Target, a DUF4440 domain-containing protein from Actinomycetes: GPQRREPAPAVAEPAAPSAPAAETVELDLFDDLLTASESDEDVVKRLERELVEPAVRADSARVAALLHPDFEEIGRSGRLWGRDAILEALAEEDAPAAELAVLGTERIGADAILLTARTVDDRGASLRSSLWLRVGGRWRLRFHQGTPEA

Starting design, a 70-residue minibinder: NPELEALRESFVALAISQGFSRPTGERLFAHLVKHGRANGNTIAEMRRIGTTALLPLAEHRRREQREERQ

The site is a largely helical stretch of the target, where a hydrophobic patch of Leu27, Leu29, Phe30, Leu33 and Leu34 lies among charged residues. The binder meets it mainly with helices 2 and 3. All structures and effects on binding described here are computed predictions, not laboratory measurements.

## Round 1

Problem: In binder helix 2, His31 rests on target Leu27 and Phe30 and hydrogen-bonds to target Asp31. What does H31R do?

Solution: The mutation is predicted to be neutral and is not kept. Arginine retains the packing, hydrogen-bonds to the target's Leu27 backbone and forms salt bridges with its Asp28 and Asp31. Exposure to water may limit what these are worth.

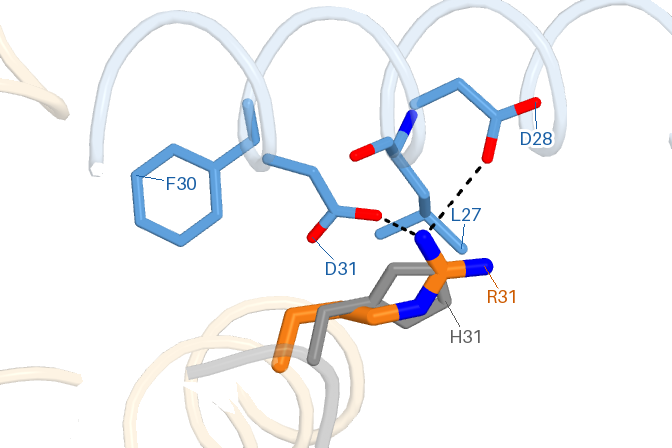
H31R beside target Leu27, Asp28, Phe30 and Asp31, with the old side chain gray, the new one orange and target residues blue. Here and below, any dashes link polar atoms that lie close in one sampled model; the text goes by what most predictions agree on, which may be fewer bonds.

## Round 2

Problem: Binder His60, in helix 3, lies against target Leu29. How does H60F fare?

Solution: It is predicted to be strongly deleterious. The model cannot place the binder reliably, so no contacts explain why a hydrophobic ring fares so poorly beside a leucine.

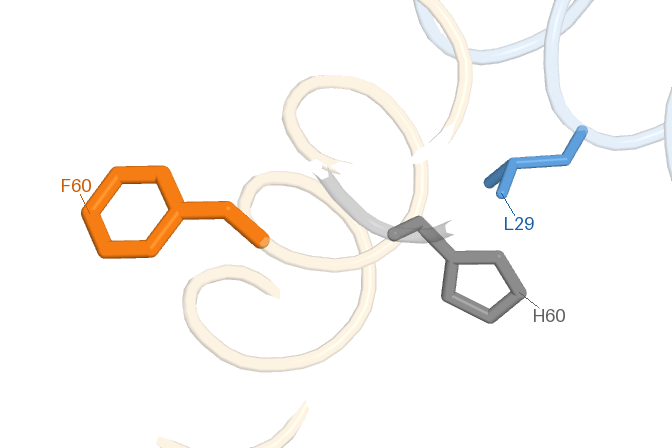
H60F overlaid on the earlier design's pose, near target Leu29.

## Round 3

Problem: Ile49 in binder helix 3 touches target Leu34 and Asp42. What follows from I49Q?

Solution: The predicted effect is deleterious. Glutamine hydrogen-bonds to target Asp42 but leaves Leu34, and binder Asn39 loses its hydrogen bond to target Arg46. The new polar contact probably cannot replace the hydrophobic packing.

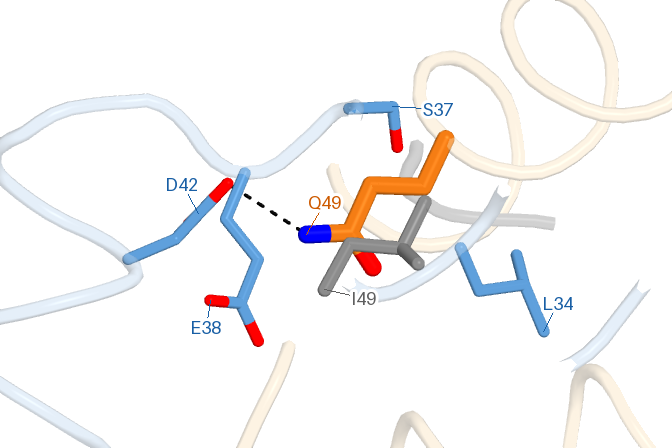
I49Q with target Leu34, Ser37, Glu38 and Asp42.

## Round 4

Problem: Binder Leu28 contacts target Leu27 and Phe30, binder Arg48 pairs with target Asp42, and binder Leu57 covers target Glu26, Leu29, Phe30 and Leu33. What do L28I, R48H and L57F do together?

Solution: The set is predicted to be deleterious. Binder Ile28 and Phe57 keep the same partners, but His48 gives up the salt bridge, and binder Phe11 leaves target Phe30. Either loss could matter, and no mutation can be singled out.

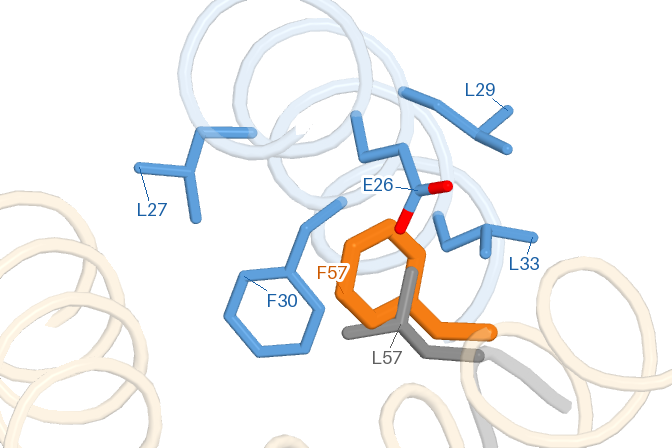
L57F among target Glu26, Leu27, Leu29, Phe30 and Leu33.

## Round 5

Problem: Phe20, in a binder loop, leans on target Glu26. What happens with F20A?

Solution: The change is predicted to be neutral and is set aside. Alanine makes no lasting contact, while binder Leu54 now reaches target Phe30. The ring's contact with glutamate seems dispensable.

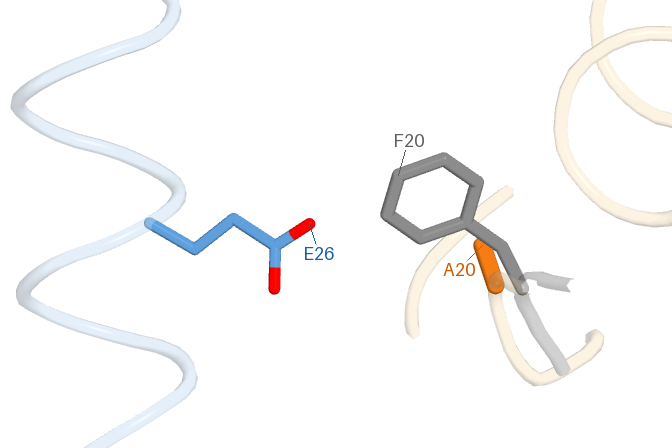
F20A near target Glu26.

## Round 6

Problem: Binder His31 meets target Leu27, Phe30 and Asp31, binder Leu32 grazes target Phe30 and Leu34, and binder Thr52 touches target Ser37. How do H31R, L32V and T52K fare?

Solution: Together they are predicted to be beneficial, and all are carried forward. Binder Arg31 repeats its round 1 contacts, Val32 settles against target Phe30, and Lys52 stays on target Ser37. Since H31R alone was neutral, the gain probably involves the other mutations or their combination with it.

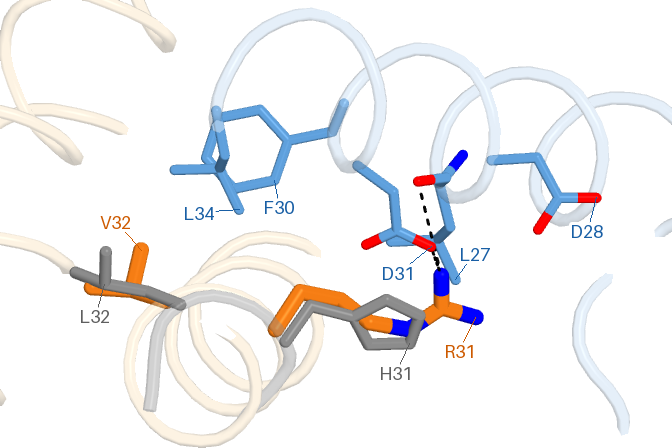
H31R and L32V with target Leu27, Asp28, Phe30, Asp31 and Leu34.

## Round 7

Problem: In binder helix 2, Asn39 hydrogen-bonds to target Arg46, while Asn41 in the following loop has no stable partner. What comes of N39Y with N41F?

Solution: The pair is predicted to be beneficial and joins the best design so far. Tyr39 lies against target Arg46 and Arg49, and Phe41 against target Asp42 and Lys45. Aromatic rings can cover the carbon stems of charged side chains, which likely broadens the interface, though neither mutation is isolated.

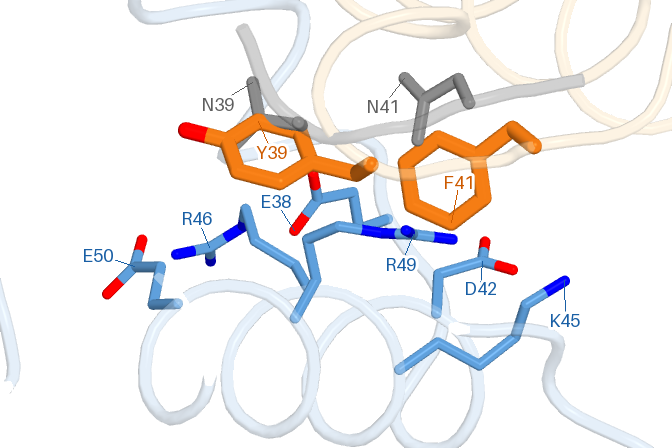
N39Y and N41F with target Glu38, Asp42, Lys45, Arg46, Arg49 and Glu50.

## Round 8

Problem: Binder Thr24 hydrogen-bonds to target Glu23, and binder Val32 and Leu57 both touch the hydrophobic patch at target Phe30. What is the effect of T24V, V32R and L57W?

Solution: The combination is predicted to be severely deleterious, with no trustworthy binding arrangement. Removing a hydroxyl, putting charge beside target Phe30 and crowding the patch with tryptophan are all plausible causes.

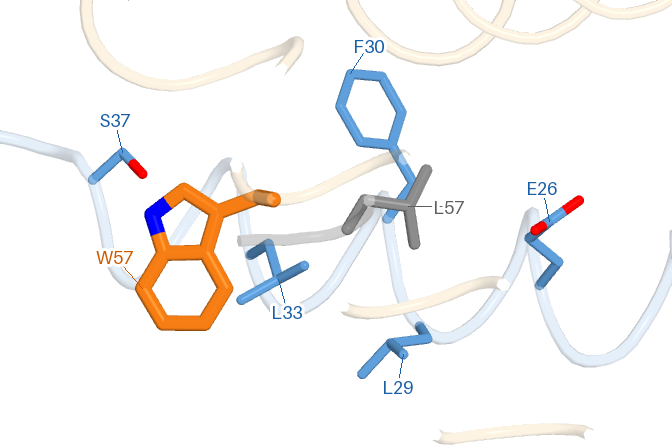
L57W overlaid on the earlier design's pose, with target Glu26, Leu29, Phe30, Leu33 and Ser37.

## Round 9

Problem: Ala38 in binder helix 2 only brushes target Arg49. What does A38R change?

Solution: This mutation is predicted to be beneficial and is kept. Arginine forms a salt bridge with target Glu53, so its length and positive charge probably recruit a partner beyond alanine's reach.

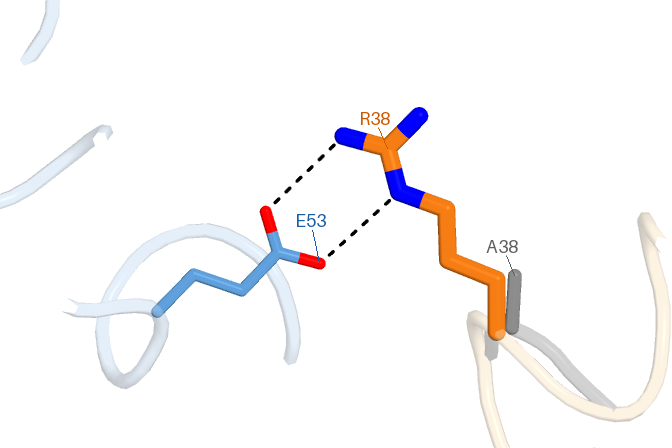
A38R with target Glu53.

## Round 10

Problem: Binder Val32 sits against target Phe30. How does V32A compare?

Solution: The prediction is neutral, and valine stays. Alanine only skims target Phe30 and Leu34, while binder Phe20 regains a contact with target Glu26. Close packing at binder position 32 appears optional.

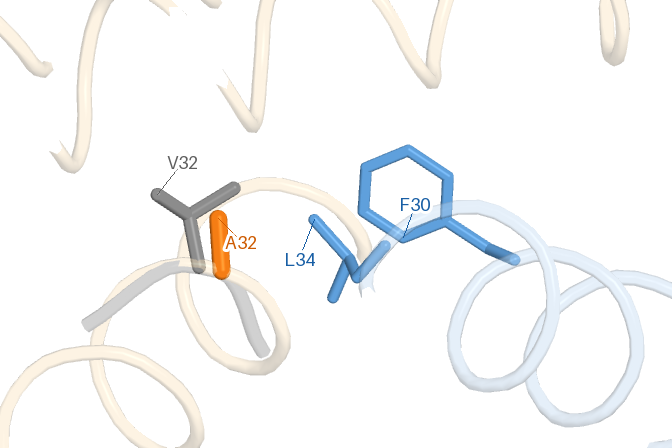
V32A near target Phe30 and Leu34.

## Round 11

Problem: Binder Arg31 pairs with target Asp28 and Asp31, and binder Arg38 with target Glu53. Binder Tyr39 now packs against target Arg46, Arg49 and Glu50, hydrogen-bonding to the latter two. What do R31H, R38A and Y39N do?

Solution: These reversions are predicted to be strongly deleterious. Binder His31 keeps a hydrogen bond to target Asp31, but the salt bridges vanish and Asn39 touches only target Arg46. Earlier rounds suggest that binder positions 38 and 39 matter most, though this round cannot separate the mutations.

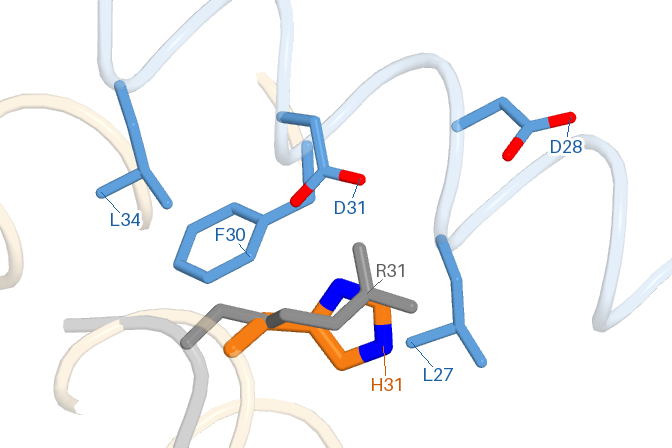
R31H with target Leu27, Asp28, Phe30, Asp31 and Leu34.

## Round 12

Problem: Binder Ile49 contacts target Leu34, Glu38 and Asp42, and binder Arg61 forms a salt bridge with target Glu26. How do I49V and R61Y fare?

Solution: The pair is predicted to be deleterious. Val49 no longer reaches target Asp42, and Tyr61 trades the salt bridge for packing on target Pro20 and Val25 and a hydrogen bond to the Glu26 backbone. Binder Arg27 and Leu28 also leave target Leu27, suggesting a less favorable seating.

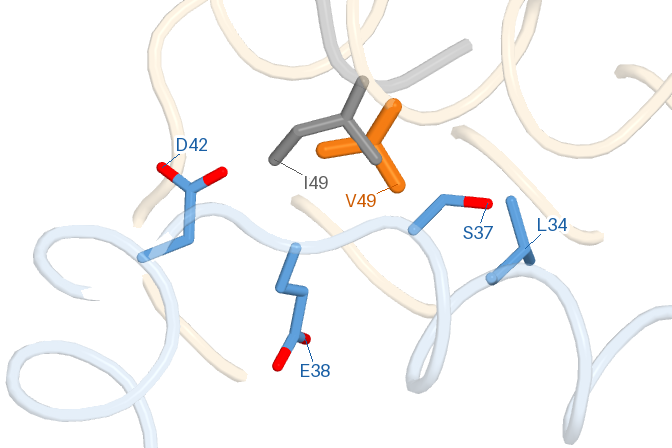
I49V with target Leu34, Ser37, Glu38 and Asp42.

## Round 13

Problem: Binder Tyr39 spans target Arg46, Arg49 and Glu50, while binder Pro56 rests on target Leu33. What follows from Y39D with P56R?

Solution: A large deleterious effect is predicted. Arg56 keeps target Leu33 and adds hydrogen bonds to target Ser37 and the Ala36 backbone. Asp39, however, packs only on target Arg46 and sits near the like-charged target Glu38, and binder Arg38 loses its salt bridge. Lost ring coverage and repulsion are likely contributors, but P56R may share the blame.

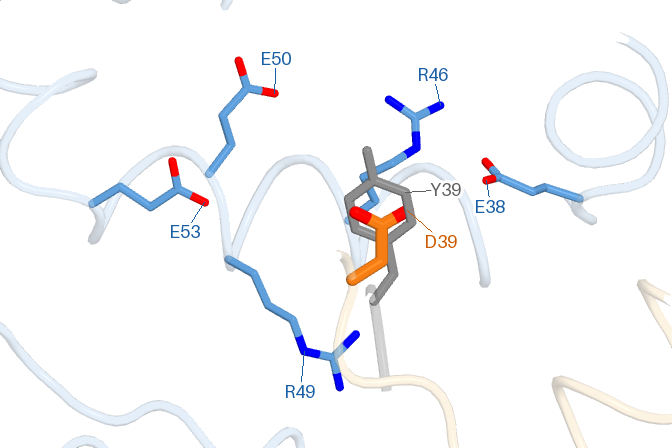
Y39D with target Glu38, Arg46, Arg49, Glu50 and Glu53.

## Round 14

Problem: Ala53 in binder helix 3 faces target Phe30, Leu33 and Leu34, and its backbone hydrogen-bonds to target Ser37. What does A53I do?

Solution: It is predicted to be strongly deleterious. Isoleucine touches the same hydrophobic residues, but that hydrogen bond disappears, as does the salt bridge from binder Arg31 to target Asp28. The extra bulk probably wedges the helices apart.

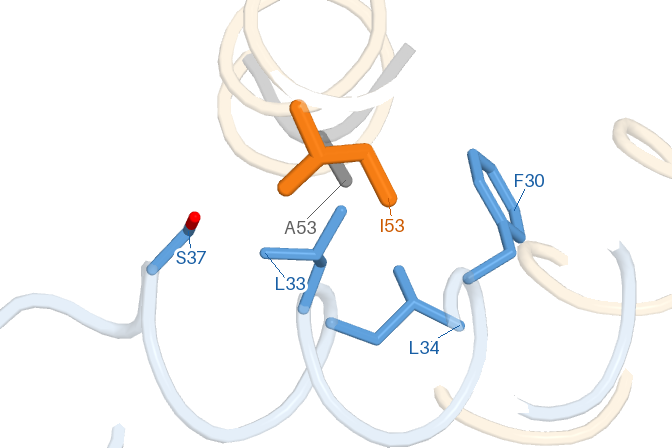
A53I against target Phe30, Leu33, Leu34 and Ser37.

## Round 15

Problem: Binder Arg31 pairs with target Asp28 and Asp31, binder Val32 touches target Phe30, and binder Ile49 meets target Leu34, Glu38 and Asp42. What comes of R31I, V32T and I49V?

Solution: Their joint effect is predicted to be deleterious. Ile31 retains target Leu27 and Phe30 but makes no polar bonds, Thr32 scarcely reaches the target, and Val49 exchanges target Asp42 for Ser37. Losing the bonds to the aspartates may contribute, but the cause is not isolated.

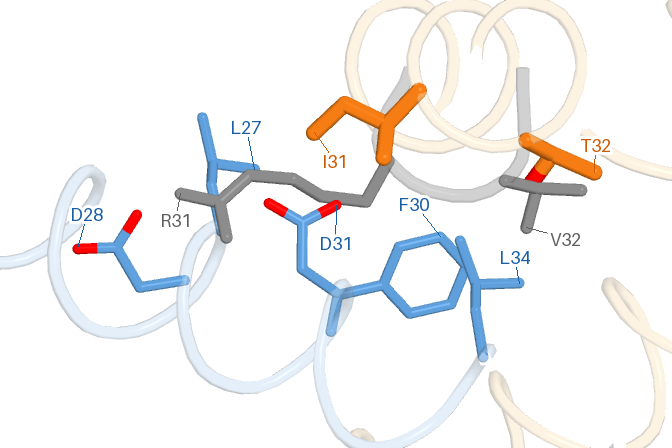
R31I and V32T with target Leu27, Asp28, Phe30, Asp31 and Leu34.

## Round 16

Problem: Binder Leu57 covers target Glu26, Leu29, Phe30 and Leu33. What happens with L57Q?

Solution: The swap is predicted to be neutral, so leucine remains. Glutamine still packs against target Phe30 and Leu33 and hydrogen-bonds to the target backbone at Glu26 and Phe30, perhaps offsetting the lost hydrophobic contact.

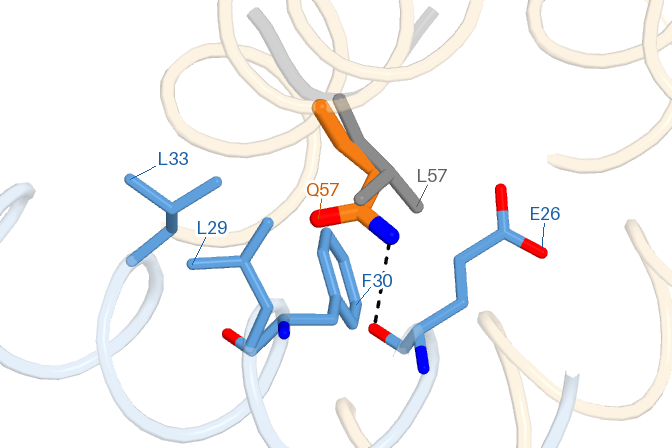
L57Q with target Glu26, Leu29, Phe30 and Leu33.

## What the predictions favor

The best design comes from round 9 and carries H31R, L32V, A38R, N39Y, N41F and T52K. It is predicted to be far better than the start, with a confidently modelled interface.

Final design: NPELEALRESFVALAISQGFSRPTGERLFARVVKHGRRYGFTIAEMRRIGTKALLPLAEHRRREQREERQ

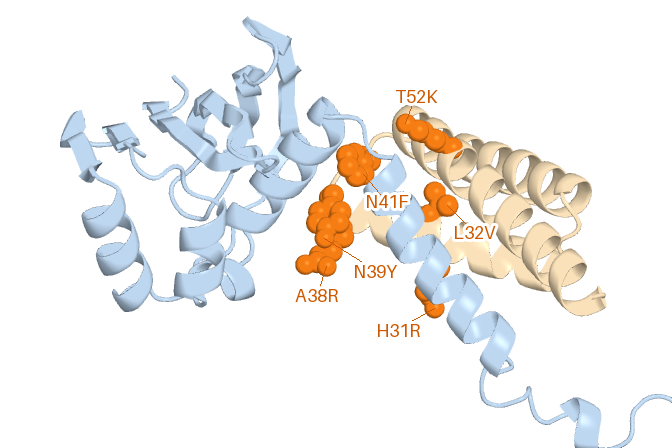
The whole final complex, with the target pale blue, the binder pale orange and side chains that differ from the start as orange spheres.

The predictions favor a close fit over the target's hydrophobic patch, with a small alanine at binder position 53, isoleucine at 49, and leucine or glutamine at 57. Binder Leu28 also lines this patch, while positions 20 and 32 each tolerate alanine.

Around the patch, they favor arginine at binder position 38 to reach target Glu53, and aromatic rings at 39 and 41, introduced together, to cover the target's charged side chains from Asp42 to Glu50. Binder Arg31, Arg48 and Arg61 also pair with acidic target residues, although histidine does about as well at 31 in the starting design.

The clearest things to avoid are added bulk at binder position 53, phenylalanine at 60 and glutamine at 49. Combinations that remove Tyr39, shorten Ile49 or give up the arginine salt bridges are also predicted to be deleterious.